The surface this nanobody covers is made mostly of strands and loops, with a little helix at its margins, and draws on both ends of the target's chain. The target is a resolvase-like protein from Nocardia, possibly a single domain of it. All structures and outcomes here come from calculations on the interface, and none has been measured in the laboratory.

Target sequence: MSDAIVLEGIAIGYLRTDVSGDSFDLHKAAIEHLAKRWGYDVKEIVLADEHTPEPIEYLKAIARVSKADAVFTLSARHFDGCTVPADLIAVCDVVTVADKQTFARQIPSPFEFRSVTPPNKETK

Starting nanobody: EVQLVESGGGLVQAGESLRLSCAASGSTFRVKAVGWYRQPPGKQREGVAAIIVGRGILYAESVKGRFAISKANAKNTVYLQMNSLRPEDTAVYYCKVEKGRGEYWGQGTQVTVSS

The two are predicted to dock like this:
């Protein structure tokens, strides 16, 4: 039995049932499949429709409780205005499965790695 | 709870290669990211390379094409292969793991590249 580091994130799915329509089962499966391939454990899939009040506030609350690293949805069509909400991206990454795009949470790029803190304690 | 031990540092000449290892304590870890950072003498710590869930492998521009990060298939180890070393790569190299909401750091291993 080998012990190995496993890269695994926590994900929440999000689908508007009125947007998916008859393709709902296909869209759910696509989310689960891509999330698994990308190293995410999908804890649940949050459902909404056009009558759901404040669906992004509810989604953010679930993401916080679940400690989600990402929300997976099929496409931006599942958000009002067909735009990934900036306030959701502030909580976690958002992945649109149809185009395999990640809208990354606004944290420093690994290229710049957050090692740049106010110095100075070491130099005069 | 997570312990990391770097090894493989040392003194080498410019143009040579070194391979750093970072061994994580315990059994299989579920982590969000593993990476390497370095602190050159008299400078701030800076990122070198990382593997991040959902984002793949990322490198600092100054090391791209010369360094390669990887993880072992069969053990709790992350590697940094450093090729074509230059004097400016001289630094203490640290590995970091992000797990849950925590960051865990090793104690560092010195790499010194002489001309």
């Amino acid at each position: 039995m080998s012990d190995a580091i496993v890269l695994e994130g926590i994900a929440i799915g999000y689908l508007r049932t009125d947007v998916s329509g008859d393709s709902f089962d296909l869209h759910k499966a696509a989310i689960e499949h891509l999330a698994k391939r990308w190293g995410y454990d999908v804890k649940e899939i949050v459902l909404a429709d056009e009558h759901t009040p404040e669906p992004i506030e509810y989604l953010k609350a679930i993401a916080r409780v679940s400690k989600a690293d990402a929300v997976f949805t099929l496409s931006a069509r599942h958000f009002d205005g067909c735009t990934v909400p900036a306030d959701l991206i502030a909580v976690c990454d958002v992945v649109t499965v149809a185009d395999k795009q990640t809208f990354a949470r606004q944290i420093p790029s690994p290229f710049e790695f957050r090692s740049v803190t106010p110095p100075n304690k070491e130099t005069k | 709870e997570v312990q990391l031990v770097e090894s493989g540092g040392g003194l080498v000449q410019a143009g040579e290669s070194l391979r750093l290892s970072c061994a994580a304590s315990g059994s299989t870890f579920r982590v969000k990211a593993v990476g390497w950072y370095r602190q050159p003498p008299g400078k701030q710590r800076e990122g070198v390379a990382a593997i991040i869930v959902g984002r793949g492998i990322l490198y600092a521009e100054s090391v791209k094409g010369r360094f390669a990060i990887s993880k072992a298939n069969a053990k709790n180890t992350v590697y940094l292969q450093m090729n074509s070393l230059r004097p400016e790569d001289t630094a203490v190299y640290y590995c970091k793991v992000e797990k849950g909401r925590g960051e865990y750091w090793g104690q560092g291993t010195q790499v010194t590249v002489s001309s």

Residues are numbered sequentially along each chain, without an antibody numbering scheme. Every edit is in the binder, and each trial is compared with the reference, the best design up to that point. The starting nanobody is the first reference.

Q: What does F29V/I52S do?

A: In CDR1, Phe29 makes a backbone hydrogen bond with the target's Val6, and in CDR2, Ile52 rests against the target's Pro110. The variant comes out about level in the prediction and is not kept. In a shifted pose, Val29 adds a backbone bond with the target's Ala4 and leans on Ile5, while Ser52 finds no lasting partner. Gains and losses may cancel.

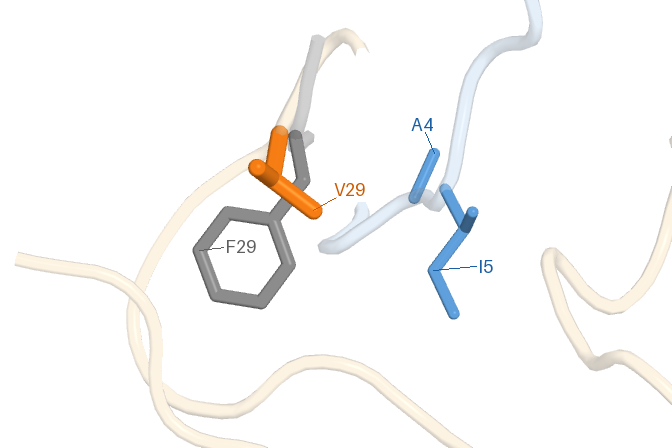
F29V beside the target's Ala4 and Ile5, with the old side chain gray, the new one orange and target residues blue, as in all the close-ups. These views use one predicted model apiece and draw its polar contacts as dashes; a bond that most other predictions lack is treated as absent in the text.

Q: How does I52A/L58A/R101Y fare?

A: Ile52 and Leu58 of CDR2 lie against the target's Pro110 and Phe111, while Arg101 of CDR3 only grazes its Lys67. The prediction puts this variant behind. No reliable pose emerges. Shortening both CDR2 side chains may remove useful hydrophobic contact, though Tyr101 could also contribute.

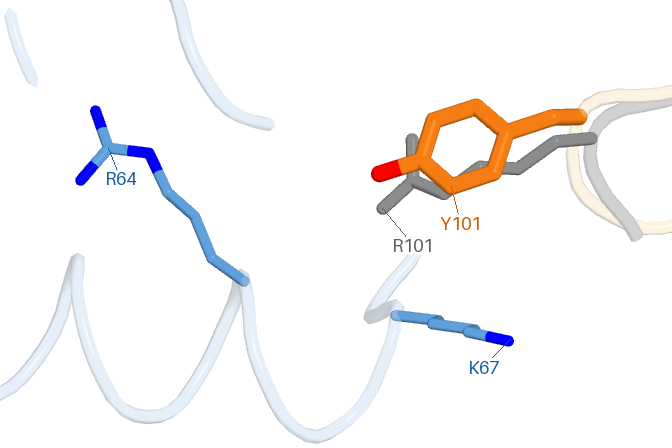
R101Y near the target's Arg64 and Lys67, with the variant laid onto the reference pose.

Q: What comes of V31A/I52R/L58D?

A: Val31 of CDR1 pairs its backbone with the target's Val6 and Glu8, and Ile52 and Leu58 meet its Pro110 and Phe111. This design comes out far behind in the prediction, with its placement uncertain. Putting charges against proline and phenylalanine is a plausible cause, since neither can repay the cost of stripping water from a charged group.

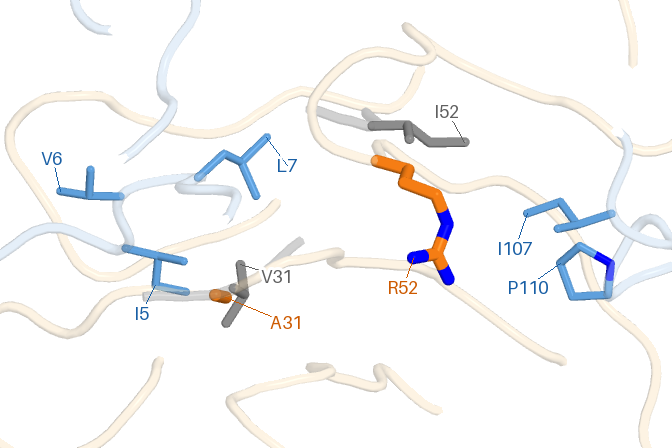
V31A and I52R with the target's Ile5, Val6, Leu7, Ile107 and Pro110.

Q: And G26D/S27D/R55L?

A: Gly26 and Ser27 of CDR1 brush the target's Asp3, and Arg55 of CDR2 forms a salt bridge with its Asp93. In the prediction, the variant falls far behind and has no dependable pose. The new aspartates may repel Asp3, and leucine cannot keep the salt bridge.

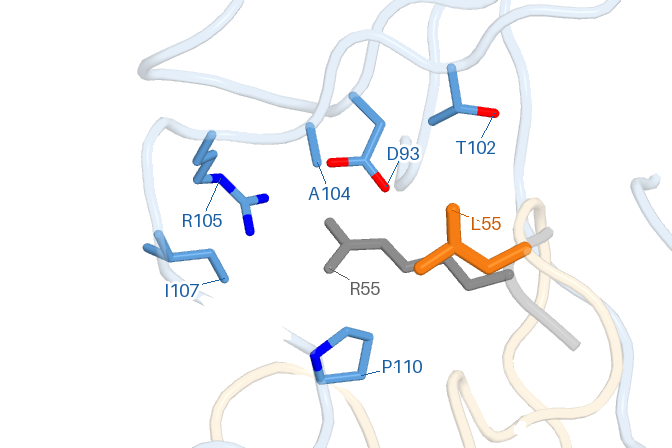
R55L among the target's Asp93, Thr102, Ala104 and Arg105.

Q: What happens with R55I alone?

A: This edit replaces just the arginine paired with the target's Asp93. It comes out far behind in the prediction, and the binder cannot be placed with confidence. Here the loss belongs to position 55. The target's carboxylate probably needs a long, positive partner, which a short hydrophobic branch cannot supply.

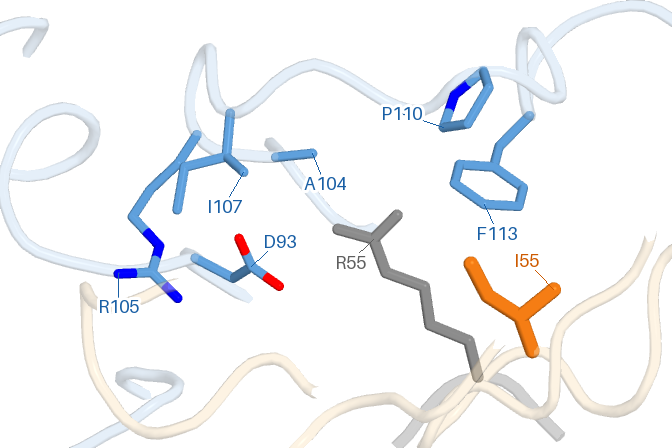
R55I near the target's Asp93, Ala104, Arg105 and Ile107.

Q: Where does F29L/V53Y/R101E land?

A: Phe29 is backbone-bonded to the target's Val6, and Arg101 is at the fringe of its Lys67. Val53 of CDR2 nestles among the target's Glu8, Gly9, Gly39 and Tyr40. The prediction leaves the variant far behind, without a trustworthy pose. Tyrosine may be too large for the valine's niche, but the three edits cannot be separated.

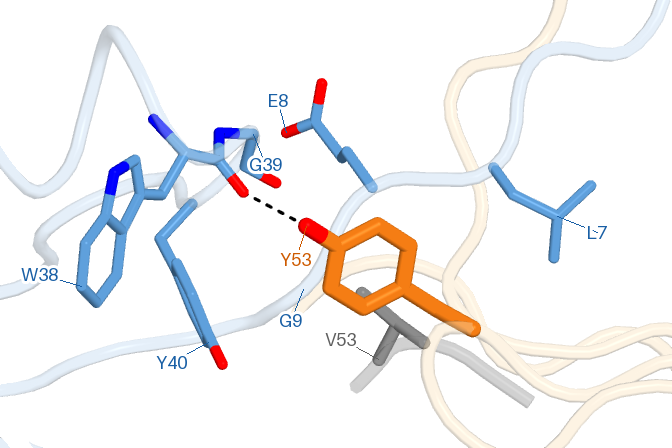
V53Y with the target's Glu8, Gly9, Gly39 and Tyr40.

Q: What is the effect of R55I/L58D?

A: Arg55 pairs with the target's Asp93, and Leu58 touches its Phe111. Together the edits come out far behind in the prediction, with no settled pose. R55I alone already causes a large loss, so this trial says little about aspartate at 58.

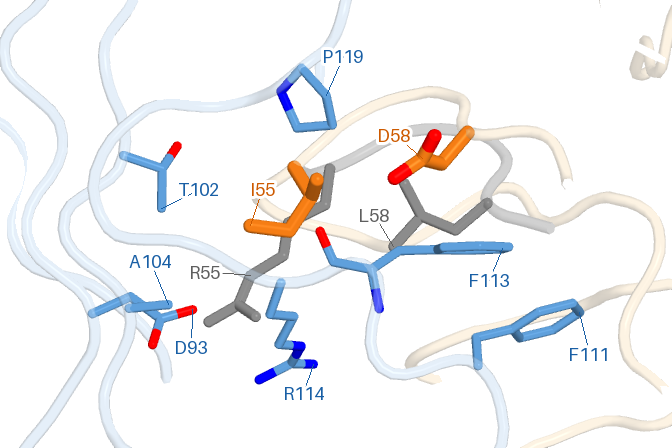
R55I and L58D with the target's Asp93, Ala104, Phe111 and Phe113.

Q: How about V34E/G54P/R55S?

A: Val34 of CDR1 lightly touches the target's Ile5 and Leu7. Gly54 of CDR2 skims its Trp38, Tyr40 and Thr102, and Arg55 holds its Asp93. This variant ends up far behind in the prediction, its position unresolved. Losing the salt bridge may be enough, although a charge beside hydrophobic residues and a proline restricting the loop could add to the cost.

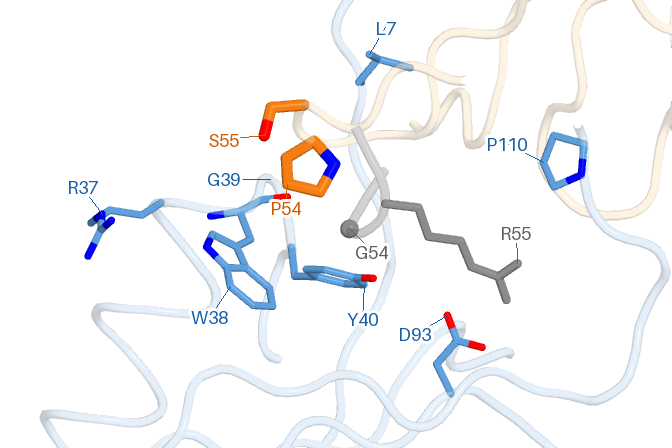
R55S and G54P near the target's Trp38, Tyr40 and Asp93, with the variant laid onto the reference pose.

Q: What follows from R30Y/K32Y/Y59Q?

A: Arg30 and Lys32 of CDR1 form salt bridges with the target's Glu8 and Asp69, respectively, while Tyr59 of CDR2 hardly reaches its Phe111. The variant comes out ahead in the prediction and becomes the reference, carrying all three edits forward.

The pose shifts. Tyr30 lies across the target's Val6 and Glu8, and Tyr32 rests on its Asp69 and hydrogen-bonds to Asp93. Gln59 pairs backbones with the target's Arg114 and touches Val116. Elsewhere, the binder's Phe29 and Val53 gain backbone bonds to the target's Ala4 and Tyr40, and Ile52 leaves Pro110. Broader packing and added backbone bonds seem to outweigh the lost salt bridges, though no single edit can take the credit.

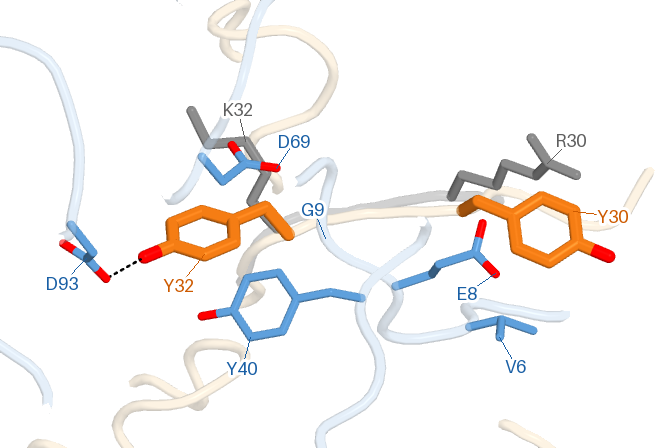
K32Y and R30Y with the target's Val6, Glu8, Asp69 and Asp93.

Q: What does F29Y/V53H do?

A: Phe29 now pairs with the backbone of the target's Ala4 and Val6. Val53 sits among its Leu7, Glu8, Gly9, Gly39 and Tyr40, with a backbone bond to the last. The prediction places the variant behind, and no convincing pose appears. As with tyrosine, a ring at 53 may crowd the site, but position 29 changes in both trials too.

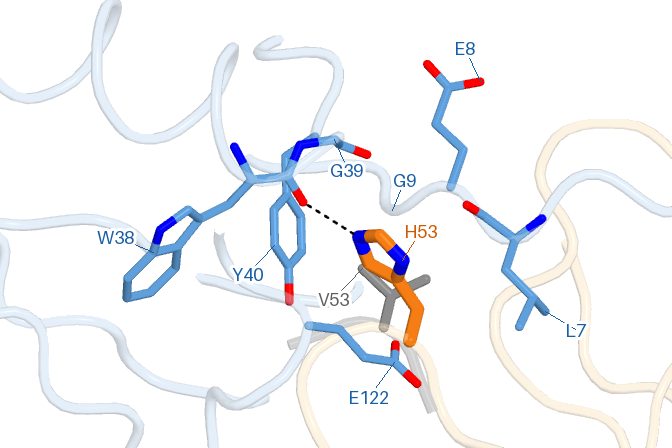
V53H among the target's Leu7, Glu8, Gly39 and Tyr40.

Q: How does V31A fare on its own?

A: Val31 makes backbone hydrogen bonds with the target's Val6 and Glu8. The edit comes out roughly even in the prediction, so the reference stays. Ala31 keeps those bonds, and the binder's Val34 gains contact with the target's Leu7. This position appears to work mainly through its backbone, which suggests that the charges at 52 and 58 were behind the earlier V31A/I52R/L58D loss.

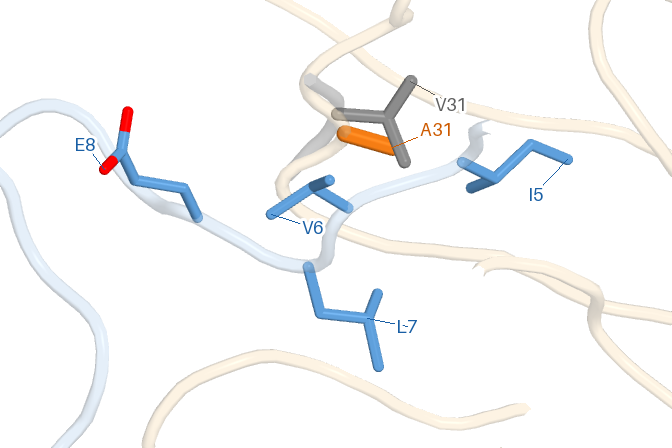
V31A along the target's Ile5, Val6, Leu7 and Glu8.

Q: What about V34Y?

A: In the reference, Val34 has only marginal contact with the target's Leu7. Tyrosine drops the design far behind in the prediction and leaves its pose in doubt. That faint contact does little to explain the result. Position 34 usually points into a nanobody's core, so a bulky ring may disturb the support for CDR1.

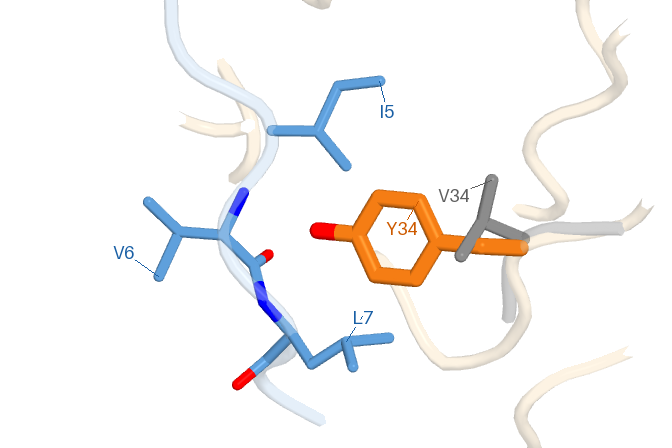
V34Y near the target's Ile5, Val6 and Leu7, with the variant laid onto the reference pose.

Q: What comes of I52L/G54T?

A: Ile52 has no consistent target partner at this stage, and Gly54 just brushes the target's Trp38, Tyr40 and Thr102. The pair comes out far behind in the prediction, with no clear placement. Glycine permits turns and close approaches that threonine resists, which may matter here, though Leu52 is not tested separately.

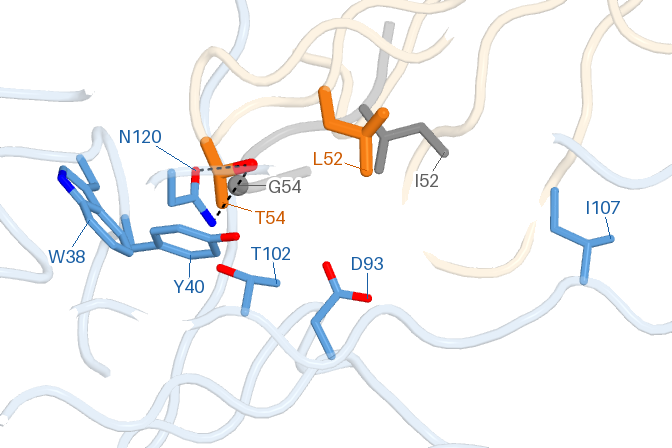
G54T and I52L with the target's Trp38, Tyr40, Asp93 and Thr102.

Q: Where does F29I/L58F land?

A: Phe29 bonds through its backbone to the target's Ala4 and Val6, and Leu58 now lies against its Phe113 and Ser115. The prediction puts this variant ahead, and both edits enter the reference. Ile29 keeps the backbone bonds and adds contact with the target's Ile5, while Phe58 shows no stable contact in this model. Branched side chains such as isoleucine suit strand pairing, which may explain the gain, but neither edit is isolated.

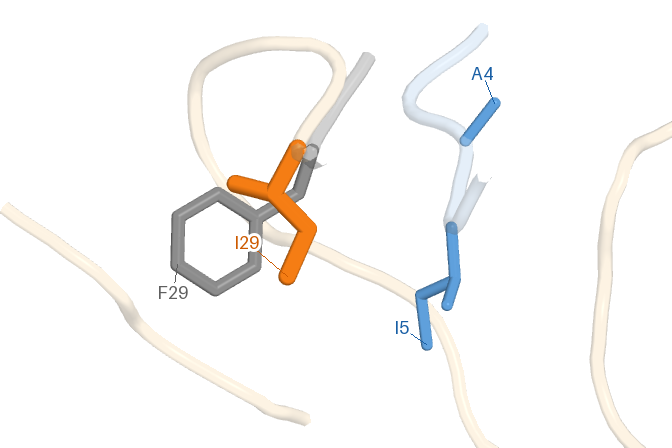
F29I beside the target's Ala4 and Ile5.

Q: What is the effect of Y32F?

A: Tyr32 rests on the target's Asp69 and hydrogen-bonds to its Asp93. Removing the hydroxyl brings the design out ahead in the prediction, and it becomes the reference. Phe32 stays against Asp69 without the hydrogen bond. The binder's Gly54 gains a backbone bond to the target's Thr102, while Val53 loses touch with Gly9. The ring seems sufficient, and dropping the hydroxyl may let CDR2 settle better around Asp93.

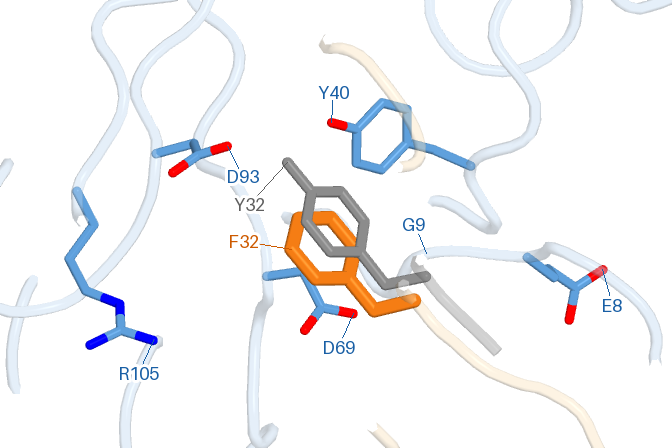
Y32F with the target's Glu8, Tyr40, Asp69 and Asp93.

Q: How does G56Y turn out?

A: Gly56 of CDR2 makes only glancing contact with the target's Pro119. The variant comes out far behind in the prediction, and its pose is unreliable. The contacts offer no clear reason, but the loop may need glycine's flexibility or lack room for a ring.

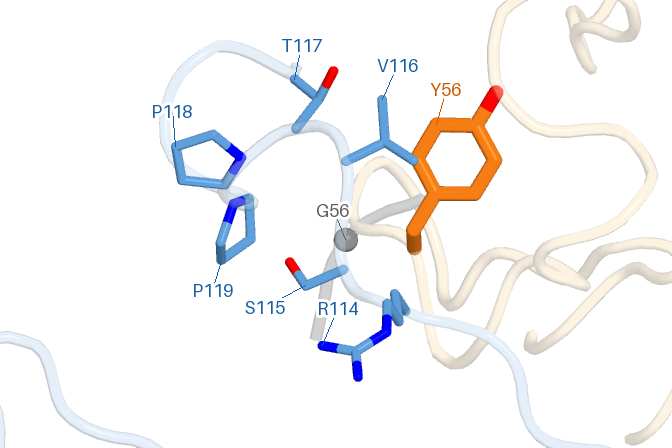
G56Y near the target's Arg114 through Pro119, with the variant laid onto the reference pose.

Q: And G54Y?

A: The backbone of Gly54 hydrogen-bonds to the target's Thr102. In the prediction, tyrosine leaves the design far behind. Tyr54 does reach the target's Trp38, but the pose shifts, the Thr102 bond disappears, and the binder's Val53 loses its bond to the target's Tyr40. The added bulk probably displaces the loop, consistent with the losses in variants carrying proline or threonine here.

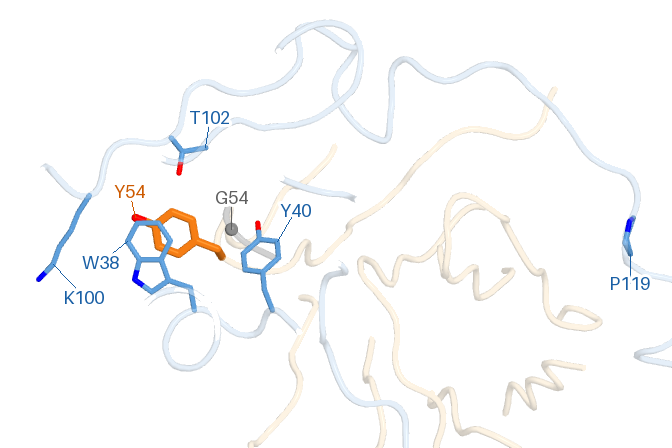
G54Y among the target's Trp38, Tyr40 and Thr102.

Q: What happens with Y30S/V31G?

A: Tyr30 covers the target's Val6 and Glu8, and Val31 pairs with their backbone. This design comes out far behind in the prediction and cannot be positioned reliably. Serine gives up the ring's broad surface, and glycine may loosen a strand that alanine could maintain. Either could be responsible.

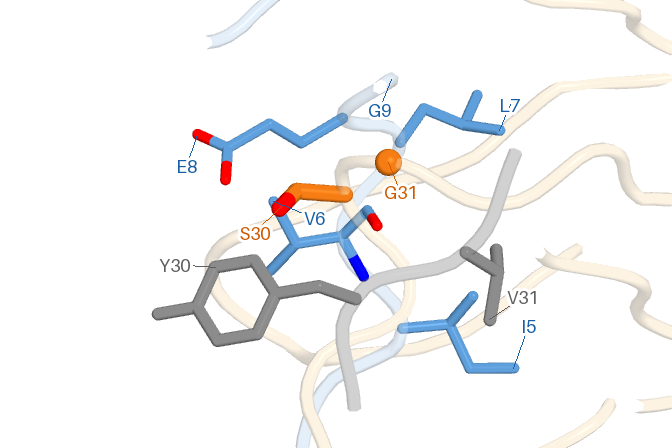
Y30S and V31G along the target's Ile5 through Gly9, with the variant laid onto the reference pose.

Q: What does Y30F/F58H/Q59F do?

A: Tyr30 lies over the target's Val6 and Glu8. In the current reference, Phe58 lies against the target's Phe113, Arg114 and Ser115, while Gln59 only skirts Phe113 and Arg114. The prediction has the variant behind, so the reference stands. Phe30 keeps the same partners, but the pose shifts, with His58 moving to the target's Pro110 and Phe111 and Phe59 scarcely reaching Phe111. The altered contacts suggest CDR2 as the cause, without proving it.

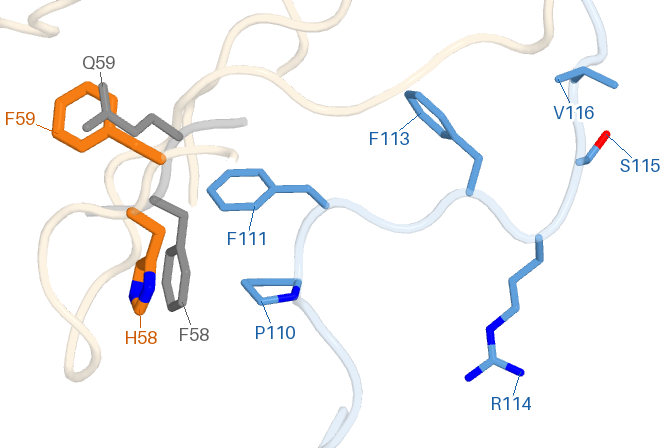
F58H and Q59F with the target's Pro110, Phe111, Phe113, Arg114 and Ser115.

The best design overall is the reference established by Y32F, which differs from the start by F29I/R30Y/K32F/L58F/Y59Q. It comes out far ahead of the starting nanobody in the prediction, although its modelled interface is only moderately confident.

Final nanobody: EVQLVESGGGLVQAGESLRLSCAASGSTIYVFAVGWYRQPPGKQREGVAAIIVGRGIFQAESVKGRFAISKANAKNTVYLQMNSLRPEDTAVYYCKVEKGRGEYWGQGTQVTVSS

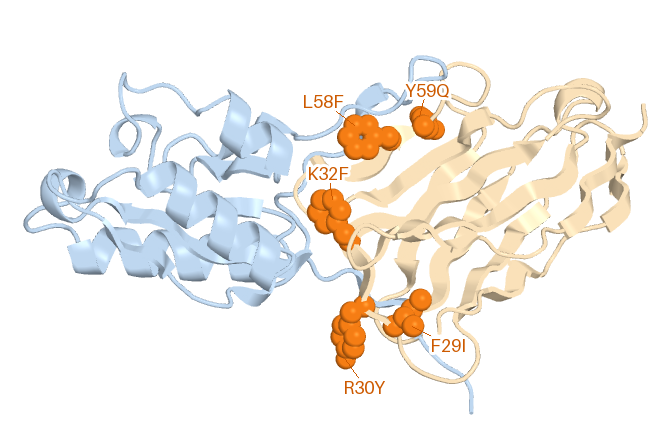
The whole final complex, with the target pale blue, the binder pale orange and the side chains that differ from the start shown as orange spheres.

For this target, the predictions favor a binder that pairs a strand with the target's Ala4 to Glu8. Binder positions 29 and 31 supply backbone bonds, helped by framework Asn76. Isoleucine at 29 also meets the target's Ile5, and either valine or alanine serves at 31. The favored design has tyrosine at 30, over the target's Val6 and Glu8, and phenylalanine at 32, against its Asp69, so these acidic residues do not appear to require positive partners.

The target's Asp93 does seem to need one, since every variant lacking the binder's Arg55 falls far behind. Around that arginine, the predictions favor a compact CDR2, with valine at 53 against the target's Leu7, Glu8 and Tyr40, and glycine at 54 and 56. Phenylalanine at 58 covers the target's Phe113 to Ser115, though its own contribution is not isolated.

The clearest things to avoid are replacing Arg55 and putting a bulky ring at binder positions 34, 54 or 56. Combined edits also argue, less firmly, against rings at 53, charges at 52 and 58, and shrinking 30 and 31 together.